Side-chain changes in a minibinder against bacterial uroporphyrin-III C-methyltransferase

The starting design was a 64-residue minibinder that laid its first two helices against a loop-rich surface of bacterial uroporphyrin-III C-methyltransferase. All structures and binding outcomes described here were computed, not measured.

Target sequence: MSKIALKRAYEQADKDDGCRILVDRLWPRGIKKEDAAIDEWLKEIGPSNELRKWFGHDSEKWPEFRKRYFQELEKNPEAVEPLTEIAKNQRQVTLIFSAKDSEHNNAVVLKEYLEEKLSS

Starting binder sequence: QFNLTDNEIEDAANYRIFEAVAKLPDIPEIKRLYDELYDALEYVDLRAARRAYRELIRELRRAQ

This is the structural model for those sequences.
């Protein structure tokens, strides 16, 4: 079973990160692709445009965002499948995200979702 | 009349524009428009994204 970590795109890449997977819909501001050390970019796994627009990075909306994004992942197995396949074939996966709030973002929810799916 | 969607502008930004702007020296108008485009896409403001995209492309062409 893969160990799943989280790291901001602006933190330094480390060989111990394993497979580095960007899970945002937008490429991180100001980072050149040749410098990012991103192994896979799964932008379709990110929250829907409707959910992103509603959330607006408002931490007061976090509990509802978490619930809605979890539901979106459950309803979109085609977007999730590439990530679960990588997680099954790698010892270490690190989900890369650009949000400043390291506790209230899409990658946190995605990690929780993956850990539920992989623990069965 | 063909589909100018969030996805088309987002793809152009993700695969061409953000990287191109990152390689340029600091040109204040280009940096301003880049930040406007990024913010508009981040908050899913399609009208603002289209406007910033068009102006940024124009300024990038003038900078050559």
């Amino acid at each position: 079973m893969s160990k799943i970590a989280l790291k901001r795109a602006y933190e330094q890449a480390d060989k111990d990160d394993g497979c580095r997977i960007l899970v945002d819909r937008l490429w991180p501001r100001g980072i050149k692709k040749e410098d990012a050390a991103i192994d896979e970019w799964l932008k379709e796994i990110g929250p829907s445009n409707e959910l992103r627009k509603w959330f607006g990075h408002d931490s007061e909306k976090w509990p509802e965002f978490r619930k809605r994004y979890f539901q979106e992942l459950e309803k979109n197995p085609e977007a999730v499948e590439p990530l679960t396949e990588i997680a099954k074939n790698q010892r270490q996966v690190t989900l890369i995200f650009s949000a400043k709030d390291s506790e209230h973002n899409n990658a946190v929810v995605l990690k929780e979702y993956l850990e539920e799916k992989l623990s069965s | 009349q063909f589909n100018l969607t969030d996805n088309e502008i987002e793809d152009a930004a993700n695969y061409r524009i953000f990287e191109a702007v990152a390689k340029l020296p600091d040109i204040p108008e280009i940096k301003r428009l880049y930040d406007e485009l990024y913010d508009a896409l981040e908050y899913v403001d399609l009208r603002a994204a289209r406007r910033a995209y068009r102006e940024l492309i124009r300024e990038l062409r003038r900078a050559q």

Binder helix 1 met the target's R25–W27 loop segment, along with W41 and K43. Helix 2 ran past target R29 and L26 toward H57, and the following binder loop rested on the target helix bearing N49, R52 and K53.

1. The first design changed Y to D at position 38 and V to Y at position 44. Binder Y38 had lain against target L26 and R29 and hydrogen-bonded to that loop's backbone, while V44 had touched target N49, R52 and K53. Predicted binding was much weaker, and the binder could not be placed reliably. Lost aromatic packing, crowding at position 44, or both may have been responsible.

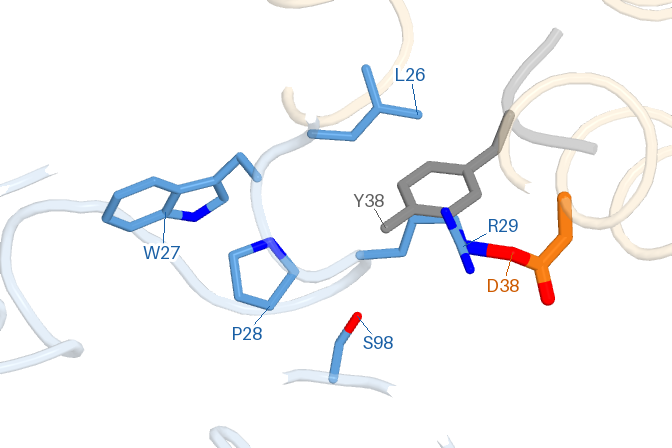
Y to D at position 38 near target L26, W27 and R29, with the old side chain gray, the new one orange and target residues blue. Here and below, any dashes link polar atoms that lie close in one sampled model; some don't hold up in repeat predictions, and the text doesn't count them.

2. In helix 1, N became D at position 7 and I became L at position 9. Binder N7 had grazed target N49, and I9 had no stable partner on the target. Predicted affinity rose, and both changes were carried forward. Neither new residue held a steady contact, and binder Y38 lost its hydrogen bonds to the target backbone, so the contacts did not explain the gain.

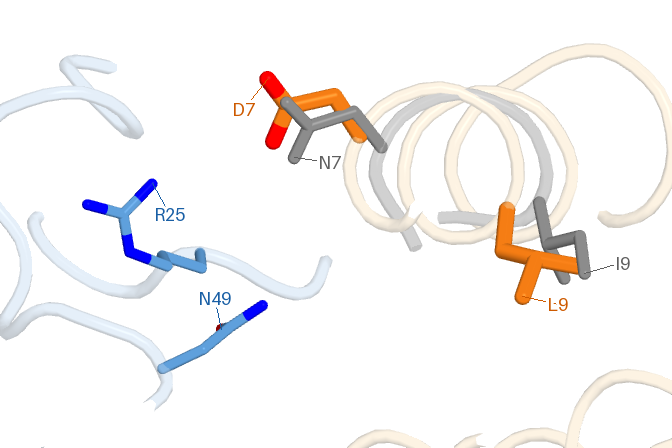
N to D at position 7 and I to L at position 9, with target R25 and N49.

3. This design changed L to R at position 41 and V to L at position 44. Binder L41 had rested on target L26, its backbone hydrogen-bonding to target R52, which V44 also touched. The modelled interface deteriorated sharply, leaving no dependable binding orientation. Arginine may have been repelled by the basic surroundings, and leucine may have fitted poorly in valine's place.

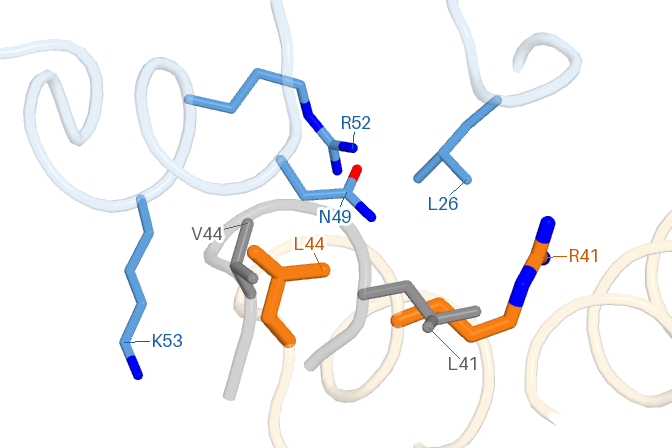
L to R at position 41 and V to L at position 44, with target L26, R52 and K53.

4. N was changed to Y at position 14, and Y to N at position 43. Binder N14 had hydrogen-bonded to the backbone of target R25 and W27 while nestling against L26 and W41; binder Y43 had covered target G56 and H57. The pair was predicted to be very damaging. Y14 leaned on target W27 without those bonds, a plausible cost, and N43 only brushed target K53.

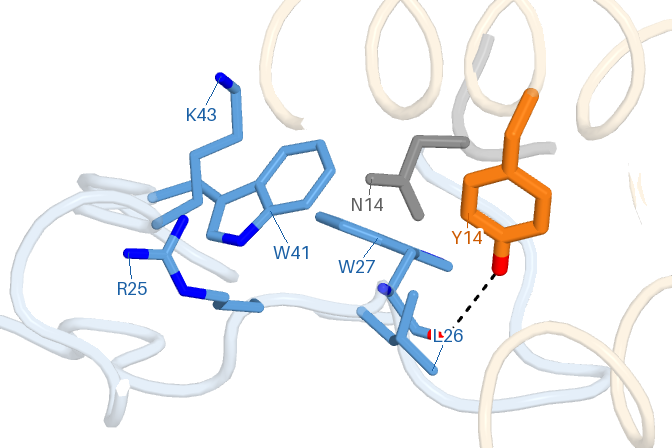
N to Y at position 14, with target R25, W27 and W41.

5. The changes were N to L at position 14, the residue bonded to the target loop, and F to Y at position 18, which had touched target W27. Predicted affinity fell steeply. L14 met only target L26, whereas Y18 gained packing on target G30–K32 and hydrogen bonds to the backbone there. These gains apparently could not replace the bonds of the asparagine amide.

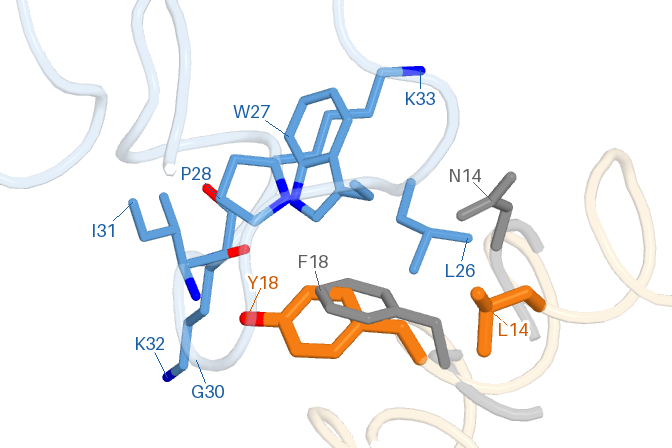
N to L at position 14 and F to Y at position 18, with target L26, W27 and G30–K32.

6. E to G at position 10 accompanied N to V at position 14. Both old residues had touched target L26, and E10 had formed a salt bridge with target R52. Modelled binding was far weaker. The binder shifted, with G10 scarcely reaching the target and V14 holding no lasting contact. Both lost their polar groups, and glycine may also have loosened the helix.

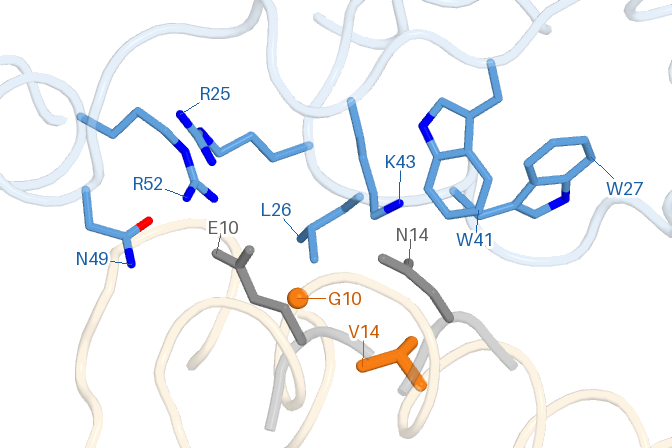
E to G at position 10 and N to V at position 14, with target R25, L26 and R52.

7. Two binder residues touching target L26 were changed, N to Q at position 14 and L to D at position 41. The modelled interface deteriorated greatly. In a shifted pose, D41 formed salt bridges with target R25 and R52, while Q14 merely lay against target L26. Glutamine retains an amide, but its extra length probably misaligned it with the loop backbone.

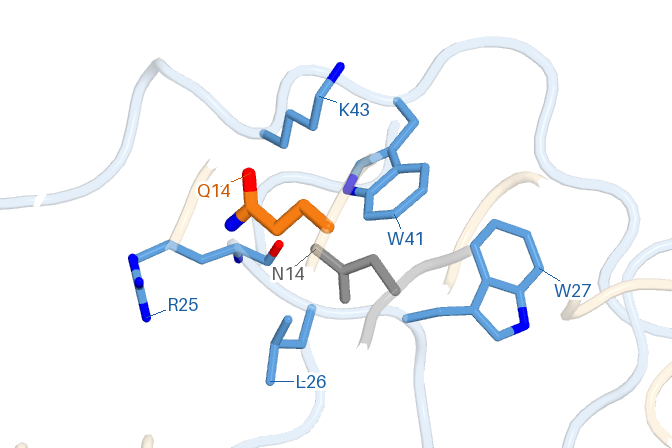
N to Q at position 14, with target R25, L26 and W27.

8. This design changed L to N at position 41 and V to D at position 44, which had packed against target L26 and the N49–K53 stretch, respectively. Predicted affinity fell markedly, and no reliable placement emerged. Polar groups were probably poor substitutes at these packing sites, where they would have to shed water.

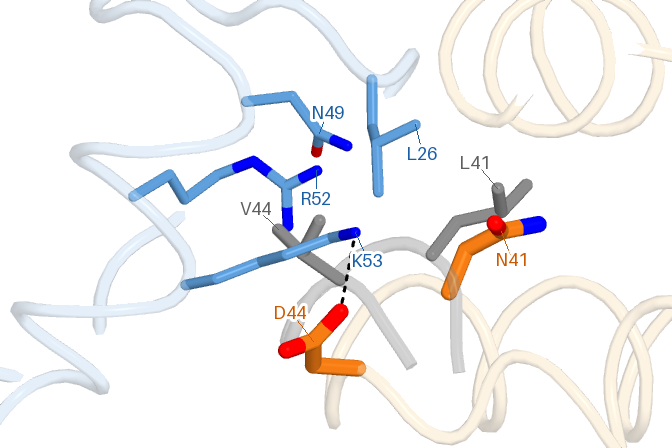
L to N at position 41 and V to D at position 44, with target L26, N49, R52 and K53.

9. N became H at position 14 and F became L at position 18; both had contacted target W27. Predicted binding was much weaker than for the best design so far. H14 touched target L26 and W27 without bonding to the backbone, and L18 only skimmed the loop. Although polar, histidine seemed unable to reproduce asparagine's geometry.

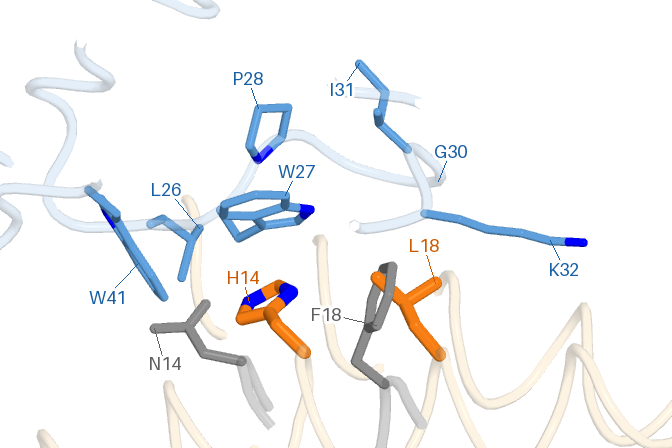
N to H at position 14 and F to L at position 18, with target L26, W27 and I31.

10. Helix 2 received Y to H at position 38 and E to V at position 42. Y38 had covered target L26 and R29, and E42 had hydrogen-bonded to target H57. The combination was predicted to be damaging. H38 kept target R29 and bonded to the W27 backbone but no longer reached L26, while V42 lay against target L26 and H57. The smaller ring or the loss of glutamate may have accounted for the decline.

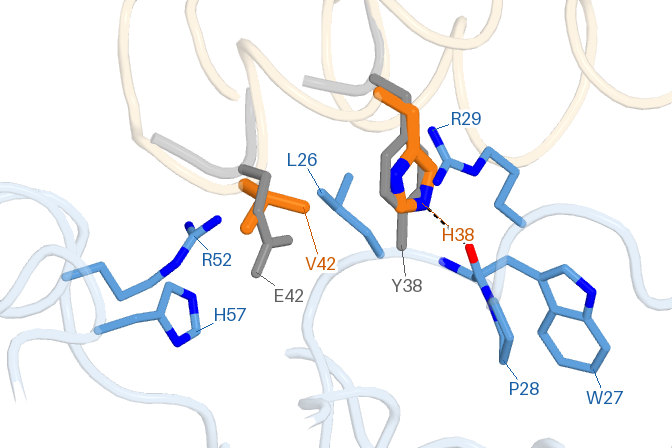
Y to H at position 38 and E to V at position 42, with target L26, R29 and H57.

11. N to E at position 14 was paired with D to A at position 35. N14 had bonded to the target backbone, and D35 had formed a salt bridge with target R29. A large fall in predicted affinity followed. E14 paired with target K43 instead of the backbone, perhaps because a carboxylate cannot donate hydrogen bonds. A35 hardly reached target R29, and binder D39 also lost its bridge there.

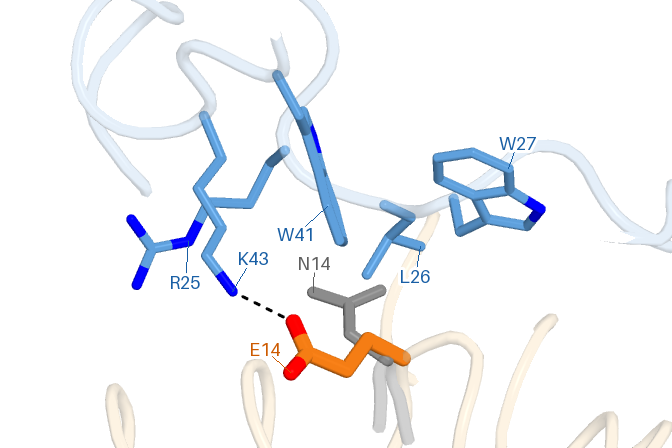
N to E at position 14, with target W27, W41 and K43.

12. Farther along helix 1, E was changed to R at position 19 and A to E at position 20. Neither had engaged the target consistently. The modelled interface improved greatly, and this became the best design so far. R19 lay against target W27, K33 and W41, E20 formed a salt bridge with target K33, and binder V21 and A22 reached target K32. The broader interface probably outweighed the like charges of binder R19 and target K33.

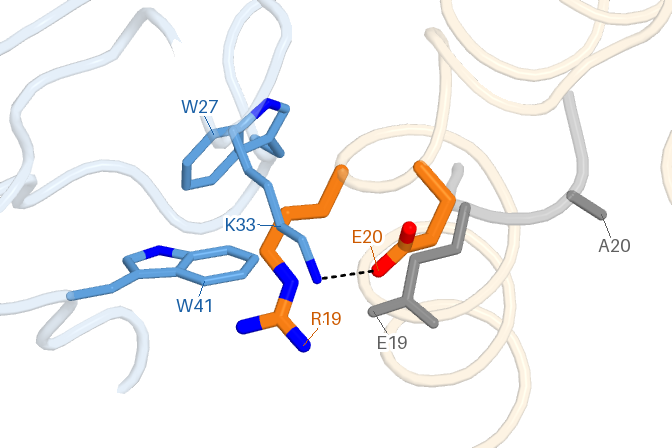
E to R at position 19 and A to E at position 20, with target W27, K33 and W41 and the old binder superimposed on the new pose.

13. The next changes were E to H at position 20, the partner of target K33, and Y to H at position 43, which had covered target G56 and H57. Predicted binding was weaker. H20 made no persistent contact, H43 only grazed target K53, and binder R19 left target W41. Loss of the salt bridge plausibly contributed.

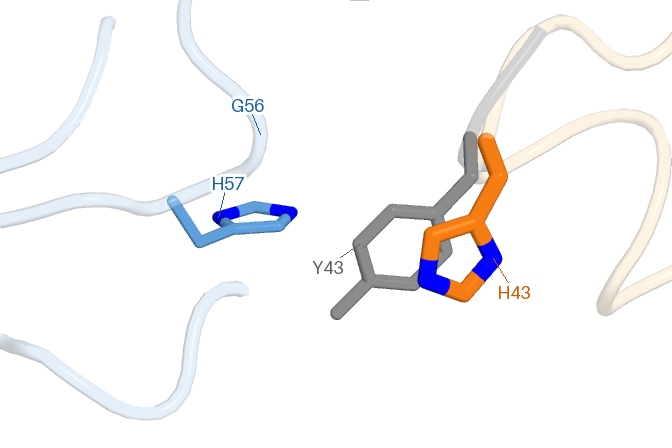
Y to H at position 43, with target G56 and H57.

14. E became K at position 10 and A became M at position 22. E10 had by now bridged both R25 and R52 of the target, and A22 had touched target K32. The pair was predicted to be severely damaging, with no trustworthy pose. Lysine was probably repelled by the arginines, although methionine's bulk could also have interfered.

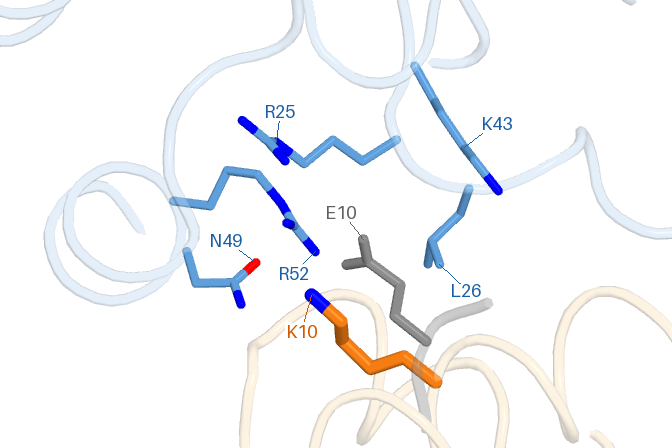
E to K at position 10, with target R25, L26 and R52.

15. This design changed D to G at position 35, which had paired with target R29, and Y to L at position 43, which had rested on target G56 and H57. The changes were predicted to be tolerated, with about the same binding, and were not carried forward. Both new residues made only glancing contact, and binder E42 lost its bond to target H57. The lost contacts thus appeared dispensable, pointing toward position 14 in designs 4 and 11 and position 20 in design 13.

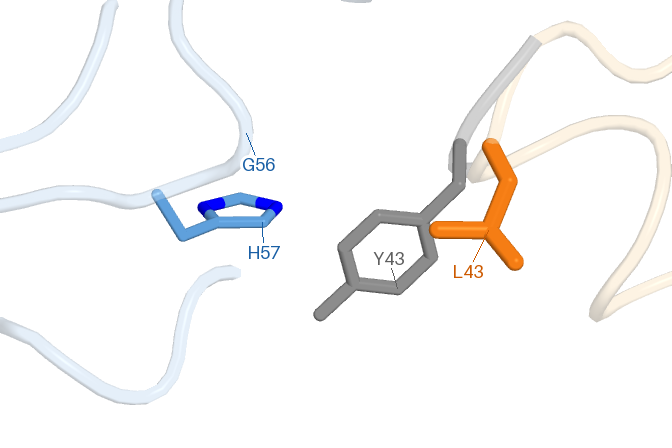
Y to L at position 43, with target G56 and H57.

16. D to E at position 11 came with E to P at position 42. D11 had formed a salt bridge with target K43, and E42 a hydrogen bond with target H57. Predicted affinity fell sharply. The binder sat differently, with P42 against target L26 and E11 lacking a steady partner. Proline may have distorted helix 2, though its effect was not isolated.

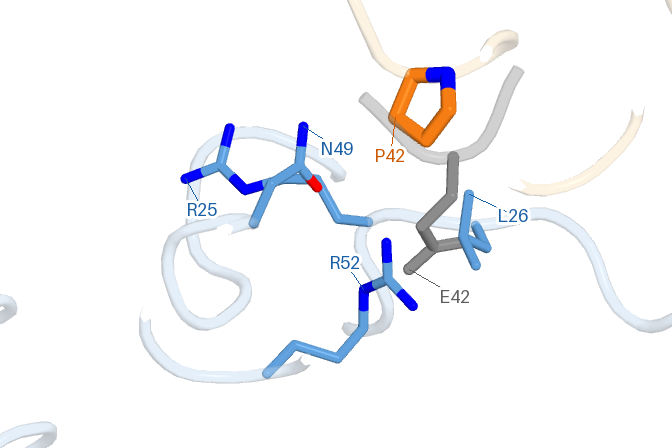
E to P at position 42, with target L26 and R52 and the old binder superimposed on the new pose.

17. E was changed to I at position 10 and N to M at position 14, residues that had engaged the target's R25–R52 arginine pair and loop backbone, respectively. The modelled interface deteriorated substantially. I10 touched target R25, and M14 lay against target L26, W27 and W41. Nonpolar packing apparently could not stand in for the polar interactions.

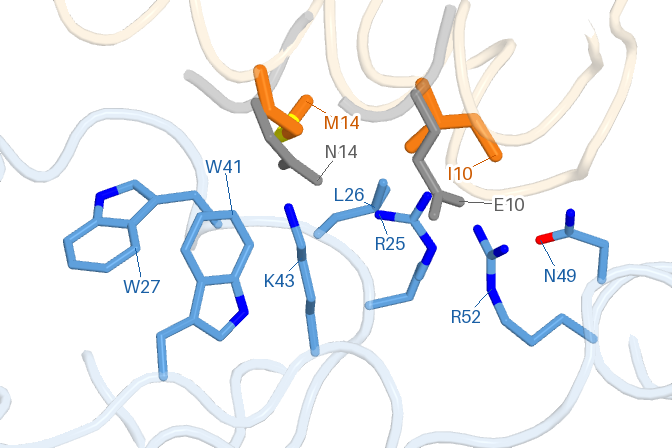
E to I at position 10 and N to M at position 14, with target R25, W27, W41 and R52.

18. The changes were D to Y at position 39, which had formed a salt bridge with target R29, and E to Y at position 42, the partner of target H57. Predicted binding was far weaker. Y39 packed against and hydrogen-bonded to target R29, and Y42 met target H57, but binder R19 lost its packing on target W27 and K33. Removing negative charge beside a basic surface may have cost more than the rings supplied.

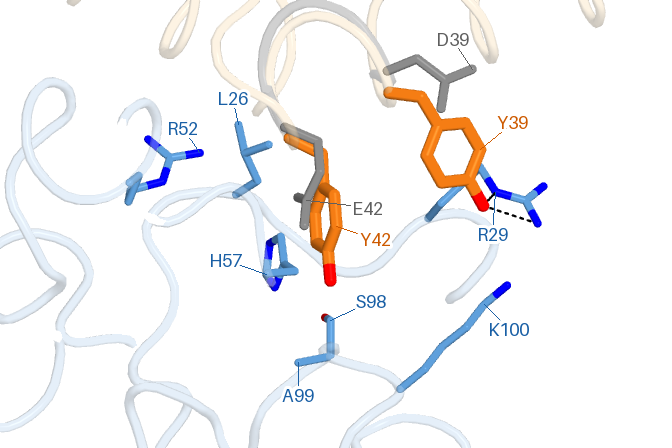
D to Y at position 39 and E to Y at position 42, with target R29 and H57.

19. N became G at position 14 and R became W at position 19; both had contacted target W27 and W41. Computed affinity fell far below that of the best design so far. G14 scarcely met target W41, W19 retained target W27 and K33, and binder E10 lost its bridge to target R25. The missing amide was again a likely cause.

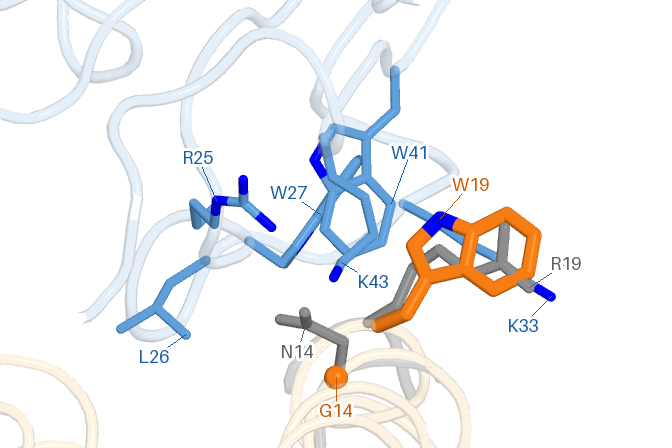
N to G at position 14 and R to W at position 19, with target W27, K33 and W41.

Design 12 was the best overall, with much stronger predicted binding than the start and a confidently modelled interface. It carried the new residues D7, L9, R19 and E20, and in this complex D7 formed a salt bridge with target R25.

Final binder sequence: QFNLTDDELEDAANYRIFREVAKLPDIPEIKRLYDELYDALEYVDLRAARRAYRELIRELRRAQ

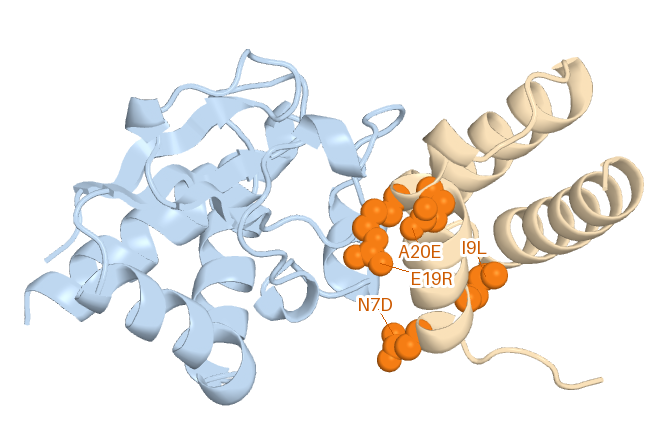
The final complex, with the target pale blue, the binder pale orange and side chains that differ from the start as orange spheres.

The predictions favored a binder that hydrogen-bonded to the target's exposed loop backbone and complemented the positive charges around it. Asparagine at binder position 14 appeared central: every replacement lost its bonds to target R25 and W27 and fared far worse, although each came with a second change. The favored design placed acidic residues at positions 10, 11 and 39, facing target R25 and R52, K43, and R29, respectively. It also had an aromatic Y38 and aliphatic L41 against target L26, and a compact V44 against the target helix. R19 and E20 together extended the interface around target K33, whereas binder positions 35 and 43 allowed some latitude. Allowing for the pairing of changes, the predictions argued against replacing N14, removing or reversing the charge at position 10, putting polar or larger residues at 41 and 44, placing tyrosines at 39 and 42, and introducing proline at 42.